Substitutions in a nanobody against MOB kinase activator 2

Target, MOB kinase activator 2 (isoform X1): MVALTVLPPGVDQAEWLASNTVAFFKHINLFSSALSEFCTPSTCPTACGPGDTVYVWTDDHGRKLKCSAPLYFDYAMSYIQELLTDEEVFPTKAGKKQLFMLNSCPSTCPNFKPVSFINFFPGSVFPTGFVFLVQKVFLLFFRTLAHIYCSHYRETLALGLHPHLNTLFAHLTLFCQQHSLLDPEDTEPMQDLITALGQQA

Starting nanobody, numbered sequentially: DVQLQESGGGLVQAGGSLRLSCAASGSLIGFVGVGWWRQAPGKEREFVARIIGGQVDELADSVKGRFTISIDSAENTLALQMNRLKPEDTAVYYCFARFFREYWGQGTQVTVSS

This is the structural model for those sequences.
Amino acid sequence: MVALTVLPPGVDQAEWLASNTVAFFKHINLFSSALSEFCTPSTCPTACGPGDTVYVWTDDHGRKLKCSAPLYFDYAMSYIQELLTDEEVFPTKAGKKQLFMLNSCPSTCPNFKPVSFINFFPGSVFPTGFVFLVQKVFLLFFRTLAHIYCSHYRETLALGLHPHLNTLFAHLTLFCQQHSLLDPEDTEPMQDLITALGQQA
Amino acid sequence: DVQLQESGGGLVQAGGSLRLSCAASGSLIGFVGVGWWRQAPGKEREFVARIIGGQVDELADSVKGRFTISIDSAENTLALQMNRLKPEDTAVYYCFARFFREYWGQGTQVTVSS
Repeated sequence: MVALTVLPPGVDQAEWLASNTVAFFKHINLFSSALSEFCTPSTCPTACGPGDTVYVWTDDHGRKLKCSAPLYFDYAMSYIQELLTDEEVFPTKAGKKQLFMLNSCPSTCPNFKPVSFINFFPGSVFPTGFVFLVQKVFLLFFRTLAHIYCSHYRETLALGLHPHLNTLFAHLTLFCQQHSLLDPEDTEPMQDLITALGQQA
Repeated sequence: DVQLQESGGGLVQAGGSLRLSCAASGSLIGFVGVGWWRQAPGKEREFVARIIGGQVDELADSVKGRFTISIDSAENTLALQMNRLKPEDTAVYYCFARFFREYWGQGTQVTVSS
């Protein structure tokens, strides 16, 4: 697990963050789609996290929206997808390279939108504020998995998906620790689980 | 829709200074990028300066060392401080913001007399 998160020798940090951001987006999107039938406006009228936390979406007008969990996470995944496809934030090229579609995404994922696969070339120039945007993305990844633990763990168990969830969450939280992507304030409600999974890894 | 409104343009002598402001109806720190573009008569609109992810990212070579871009989070305004102005800086200056869509202000005229 640690070897998967540590910046490899000779690799640019922004390229490492960008590649892993795309990989986490793919895995989290796929995992959450497997549980999407259990997360509805009636079962999850608010986007709840652990410790009675309620996630509130801030739209492009600065308005704070208390919305259902499925709507909140749709906003979140749409935000992330738009960011990943923004050439000024996630530059893909030196030249006229096309974005590639993600392979291996099964068409059985109704909430999964195709994301152009982005190959980051050595020497890509990332914006100065890139890490701050990545931090926002990883907070949304964390909230997605935290909601599943908080509200859909029973269904996760019934489907036998809990080992995958635990591995994905352990990988995410270790990656965030290695690269300082989350504030301790945001992870605190899950800290006992993070610690327990880190001992397993 | 997000509304952007520029102010602070006007007539100034060469070597003078102006400060442009852009007020936004949405939170500027929530945008992916914000910045300034300008268009002189008969010319294409050109890049001036931008902030991406809350950090100053780039200024055009023609304005480096003379212009400064900043966000005032308390007033939710984007500013462009323009010093040592030249007649070549004469243009309509447009505030620009990007979330998922591009938002443009109506522009403010800056005229630098020799």

All structures and effects on binding were predicted by computer rather than measured.

1. The first mutant changed binder Gln55 to Ser and Arg98 to Thr. Gln55, in CDR2, had rested on target Thr128, Gly129 and Phe132, while Arg98, in CDR3, formed salt bridges with target Asp86 and Glu88. The predicted interface was less stable, so the starting design remained the reference. No reliable pose emerged, and either shortened side chain could have been responsible.

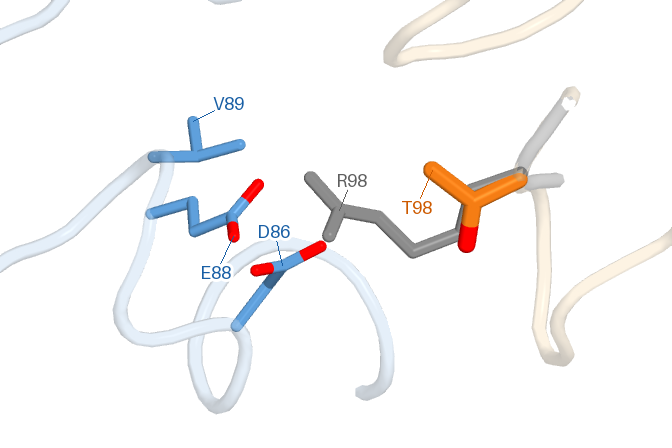
Arg98 to Thr, overlaid on the earlier pose, with the old side chain gray, the new one orange and target Asp86, Glu88 and Val89 blue. Here and below, any dashes link polar atoms that lie close in one sampled model; a bond that most other predictions lack is treated as absent in the text.

2. In CDR1, Gly30 and Gly33 both went to Ser. Gly30 had grazed target Lys136, and Gly33 had no consistent partner. The pair was predicted to enhance affinity and became the reference. Ser30 brushed target Asp60 and Ser33 target Glu88, while binder Phe100 lost its packing on target Tyr79. Such faint contacts hardly explained the gain, though replacing glycines may have steadied the loop.

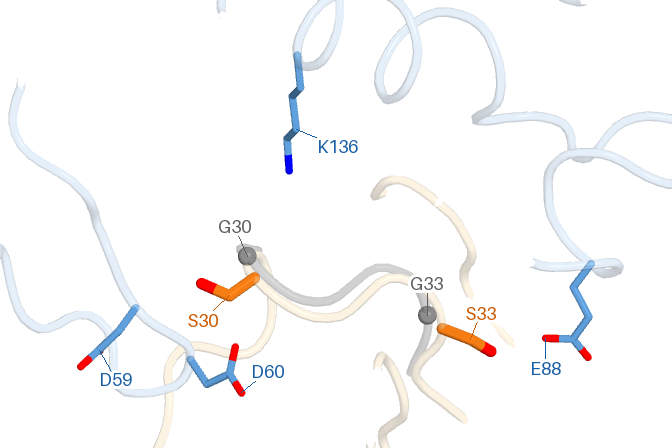
Gly30 to Ser and Gly33 to Ser, with target Asp59, Asp60, Glu88 and Lys136.

3. Phe100 to Tyr added a hydroxyl to a CDR3 ring that lay against target Glu82. The binder ended up binding better in the model, and the substitution was kept. Tyr100 retained the packing and hydrogen-bonded to target Asp60, suggesting that this acidic patch rewarded a polar contact.

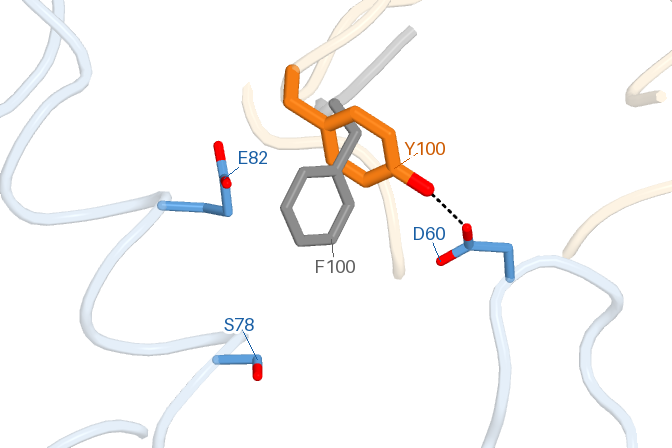
Phe100 to Tyr, with target Asp60, Ser78 and Glu82.

4. Ser27 to Gly trimmed a CDR1 residue whose backbone hydrogen-bonded to that of target Asp60. In terms of predicted binding, this was neither a gain nor a loss, and Ser27 stayed. Gly27 made no lasting contact, so the bond probably contributed little.

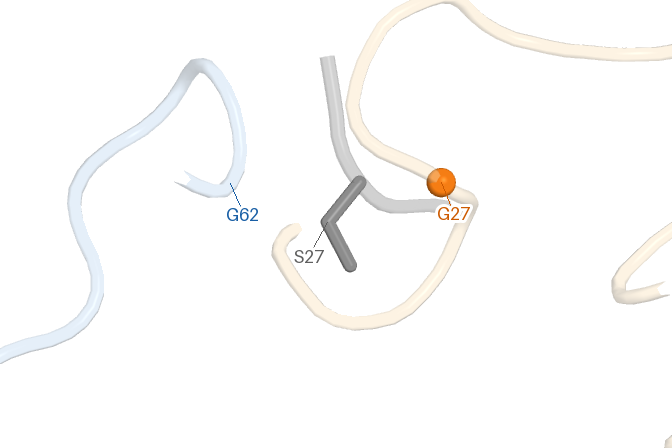
Ser27 to Gly, with target Gly62.

5. Asp57 to Gln altered a CDR2 residue that sat against target Pro127 and hydrogen-bonded to the backbone of target Thr128. The modelled interface was far less stable, and the reference stood. The mutant could not be placed with confidence, but a short carboxylate plausibly suited that backbone better than a longer, neutral amide.

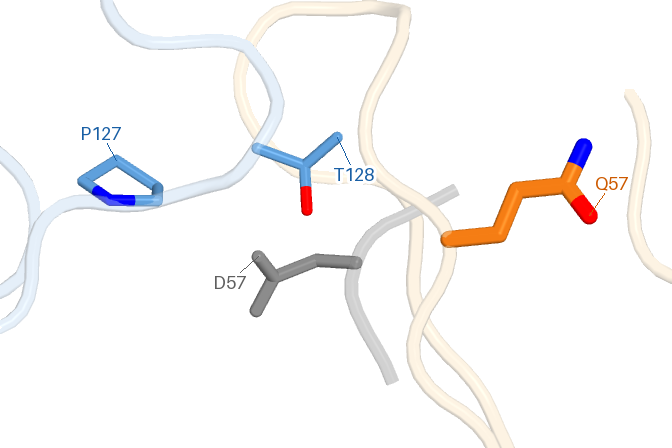
Asp57 to Gln, overlaid on the earlier pose, with target Pro127 and Thr128.

6. Ile29 to Thr and Ser30 to Lys came together in CDR1. The Ile29 backbone had hydrogen-bonded to target Lys136, and Ser30 had skimmed target Asp59 and Asp60. Computed affinity rose, and both substitutions were carried forward. Thr29 kept the backbone bond, while Lys30 gained a hydrogen bond to the backbone of target Thr58. A long, positive side chain likely suited this acidic stretch, although neither substitution was tested alone.

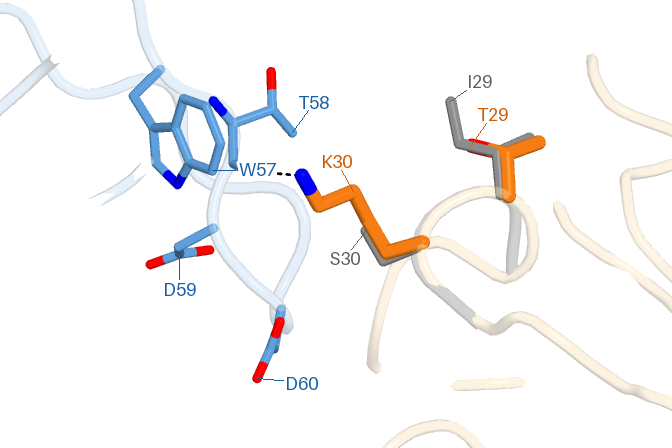
Ile29 to Thr and Ser30 to Lys, with target Trp57, Thr58, Asp59 and Asp60.

7. Asp57 to Thr was paired with Arg98 to Lys, changing the binder's partners for target Pro127 and Thr128 and for target Asp86 and Glu88, respectively. The mutant was predicted to bind far worse and was set aside. It had no dependable pose. Lysine preserved the charge at 98, so the likely costs were the lost carboxylate, the lost guanidinium geometry, or both.

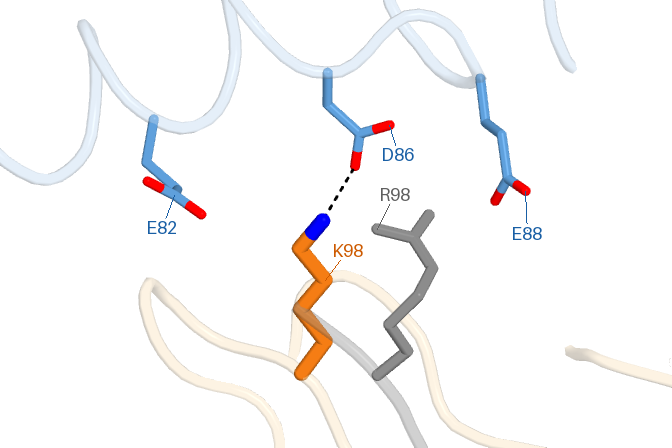
Arg98 to Lys, with target Glu82, Asp86 and Glu88.

8. Val32 to Thr swapped a methyl for a hydroxyl where CDR1 lightly met target Leu83, Asp86 and Val89. For predicted binding this was a step backward, and valine stayed. Thr32 kept those glancing contacts and added target Leu133, but binder Phe99 lost its packing against target Glu82 and Leu83. A hydroxyl probably sat poorly among mostly aliphatic neighbours.

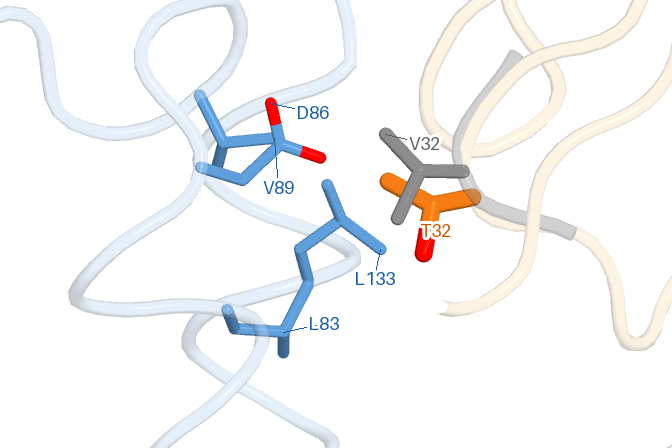
Val32 to Thr, with target Leu83, Asp86, Val89 and Leu133.

9. This mutant combined Asp57 to Ser with Tyr100 to Phe. Asp57 had engaged target Pro127 and Thr128, and Tyr100 target Asp60 and Glu82. The computed interface was much less stable, and neither substitution was kept. No trustworthy pose was available, but the result was consistent with undoing the gain of mutant 3 while again removing the aspartate.

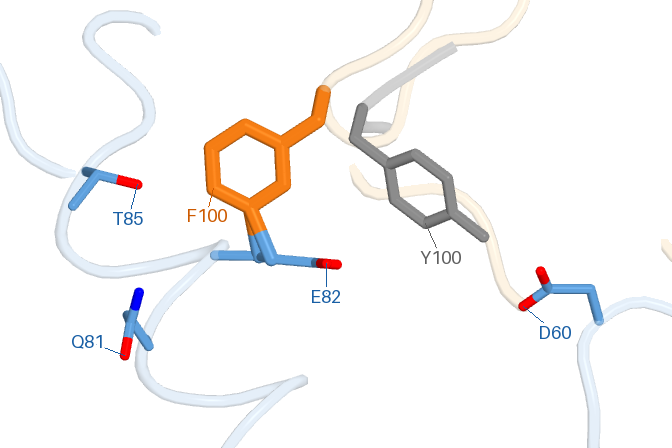
Tyr100 to Phe, with target Asp60, Gln81, Glu82 and Thr85.

10. Ile52 to Gln accompanied Arg98 to Leu. Ile52, in CDR2, had leaned on target Glu88 and Pro127, beside the salt bridges from Arg98 to target Asp86 and Glu88. The pair sharply reduced predicted affinity and was dropped. The pose was uncertain, but leucine could not form salt bridges and glutamine made a nonpolar contact polar, so both may have hurt.

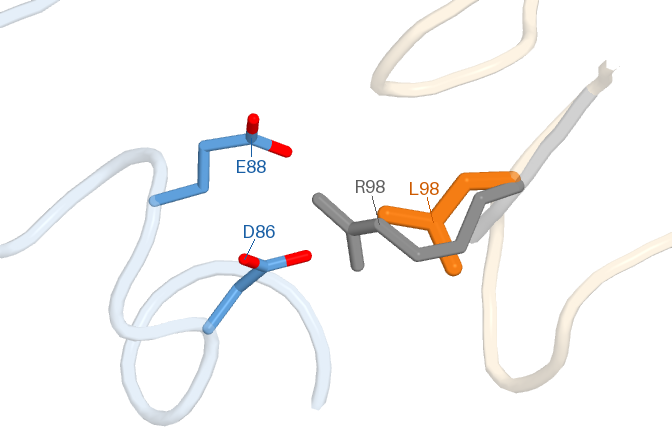
Arg98 to Leu, overlaid on the earlier pose, with target Asp86 and Glu88.

11. Gly53 to Ile and Gln55 to Tyr enlarged two CDR2 residues. Gly53 had just reached target Gly129, Phe132 and Leu133, and Gln55 had lain across target Thr128, Gly129 and Phe132. The binder ended up with far worse modelled binding, leaving the reference unchanged. Crowding against the target loop was a plausible cause, though there was no convincing pose to show it.

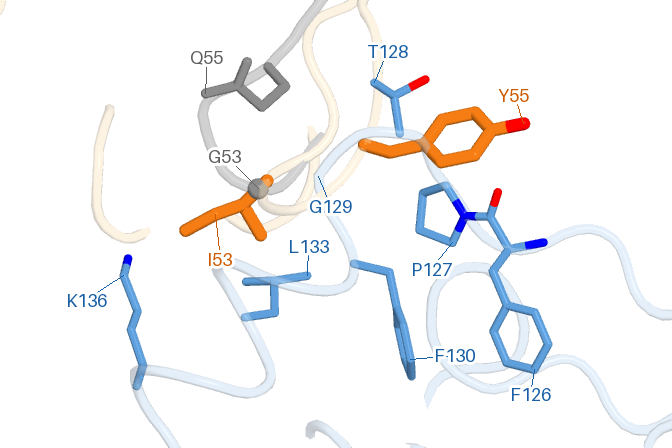
Gly53 to Ile and Gln55 to Tyr, overlaid on the earlier pose, with target Phe126 through Phe130, Leu133 and Lys136.

12. Tyr100 to Gly removed the CDR3 side chain that hydrogen-bonded to target Asp60 and rested on target Glu82. In terms of predicted binding, this improved on the reference and replaced it. The Gly100 backbone hydrogen-bonded to Glu82, binder Lys30 settled against target Asp59, and binder Val32 against target Leu83 and Leu133. Losing the ring may have allowed a closer fit while still providing a polar contact, as tyrosine had.

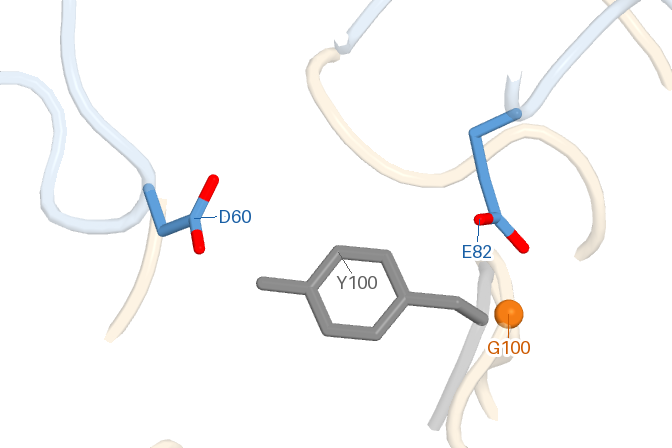
Tyr100 to Gly, with target Asp60 and Glu82.

13. Arg98 to Lys was now made alone. The arginine had bridged target Asp86 and Glu88 and also packed against the latter. The predicted interface was less stable, so arginine stayed. Lys98 kept both salt bridges but not the packing, and binder Lys30, Val32 and Ile52 lost packing on target Asp59, Leu133 and Glu88, respectively. Apparently the flat guanidinium group offered more than charge.

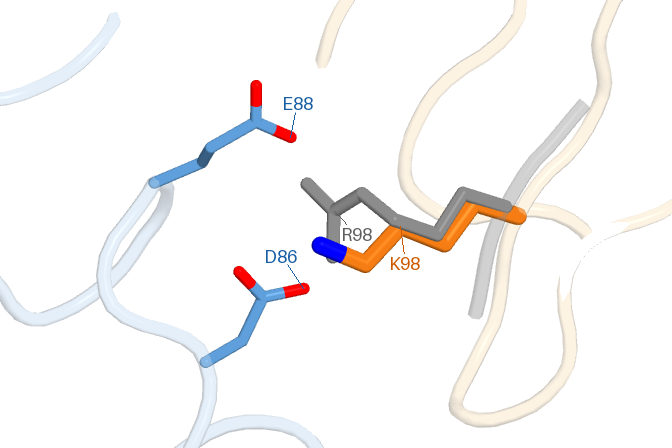
Arg98 to Lys, with target Asp86 and Glu88.

14. Phe99 to Lys replaced a CDR3 ring that lay on the target's helical residues Tyr79, Glu82 and Leu83. The change greatly reduced computed affinity and was not retained. Lys99 turned to a salt bridge with target Asp60, while binder Lys30 and Val32 lost packing on target Asp59 and Leu133, respectively. The ion pair seemingly could not repay the lost hydrophobic contact.

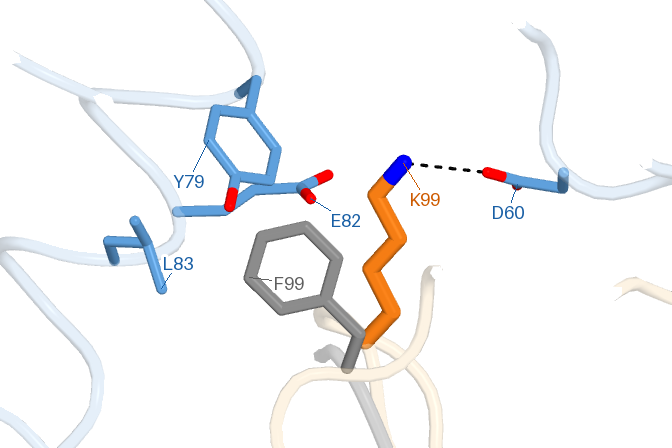
Phe99 to Lys, with target Asp60, Tyr79, Glu82 and Leu83.

15. Phe99 to Arg exchanged the same ring, on target Tyr79, Glu82 and Leu83, for a guanidinium group. The binder was predicted to bind far worse, and phenylalanine stayed. Arg99 also paired with target Asp60. Binder Arg50 gained packing on target Glu88, but Val32 lost its packing on target Leu133 and Gly100 its bond to target Glu82. Leaving the helix uncovered was again the likely cost.

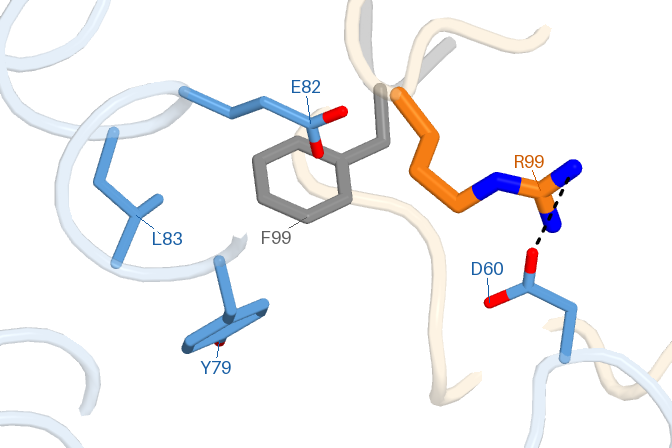
Phe99 to Arg, with target Asp60, Tyr79, Glu82 and Leu83.

16. Gln55 to Asn took one methylene from the CDR2 side chain lying on target Thr128, Gly129 and Phe132. For modelled binding this was a large step backward, and the reference held. Asn55 touched the same residues, so the contacts did not explain the loss. The longer reach of glutamine may have given a better fit.

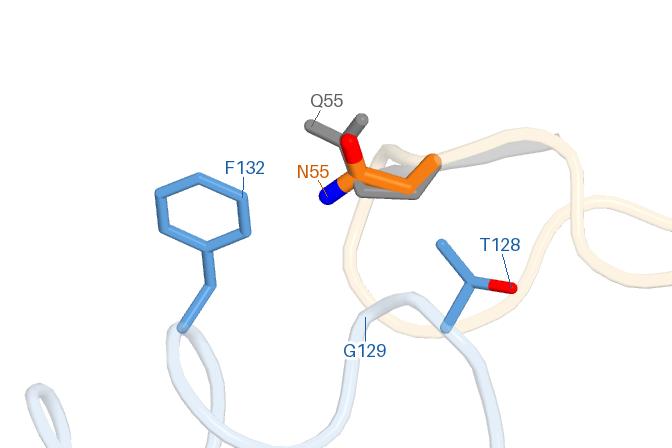
Gln55 to Asn, with target Thr128, Gly129 and Phe132.

The best design overall was mutant 12, which was predicted to bind far better than the start. It differed by Ile29 to Thr, Gly30 to Lys, Gly33 to Ser and Phe100 to Gly.

Final nanobody: DVQLQESGGGLVQAGGSLRLSCAASGSLTKFVSVGWWRQAPGKEREFVARIIGGQVDELADSVKGRFTISIDSAENTLALQMNRLKPEDTAVYYCFARFGREYWGQGTQVTVSS

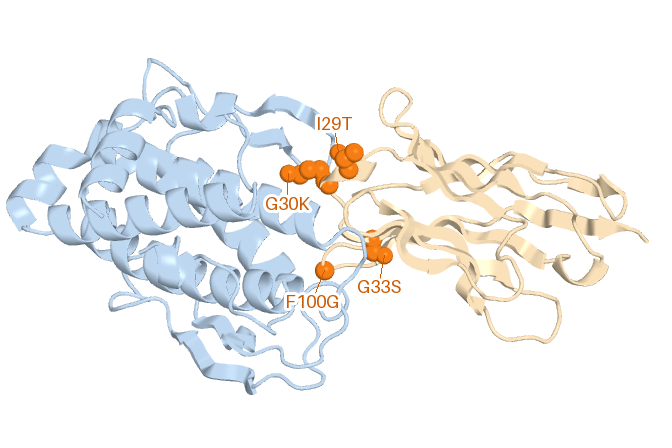
The final complex, with the target pale blue, the binder pale orange and the side chains that differ from the start as orange spheres.

The predictions favored a binder that matched the target's acidic loop with arginine and covered the adjoining helix with nonpolar side chains. Binder Arg98 paired with target Asp86 and Glu88, joined at Glu88 by Arg50, which was never varied. Binder Phe99 covered target Tyr79, Glu82 and Leu83, and Val32 met target Leu83 and Leu133. Along target Pro127 to Phe132, the preferred CDR2 had Gln55 and Asp57, together with Ile52 and Gly53, though those two were changed only in double mutants. Glycine did best at binder position 100, bonding to target Glu82 through its backbone. Lys30, beside target Thr58 to Asp60, was favored in combination with Thr29, and Ser33 also arrived as part of a pair. The predictions argued against a basic residue at binder position 99, a hydroxyl at 32, a shorter side chain at 55, added bulk at 53 and 55 together, and replacing Asp57 or Arg98, even with lysine for the latter.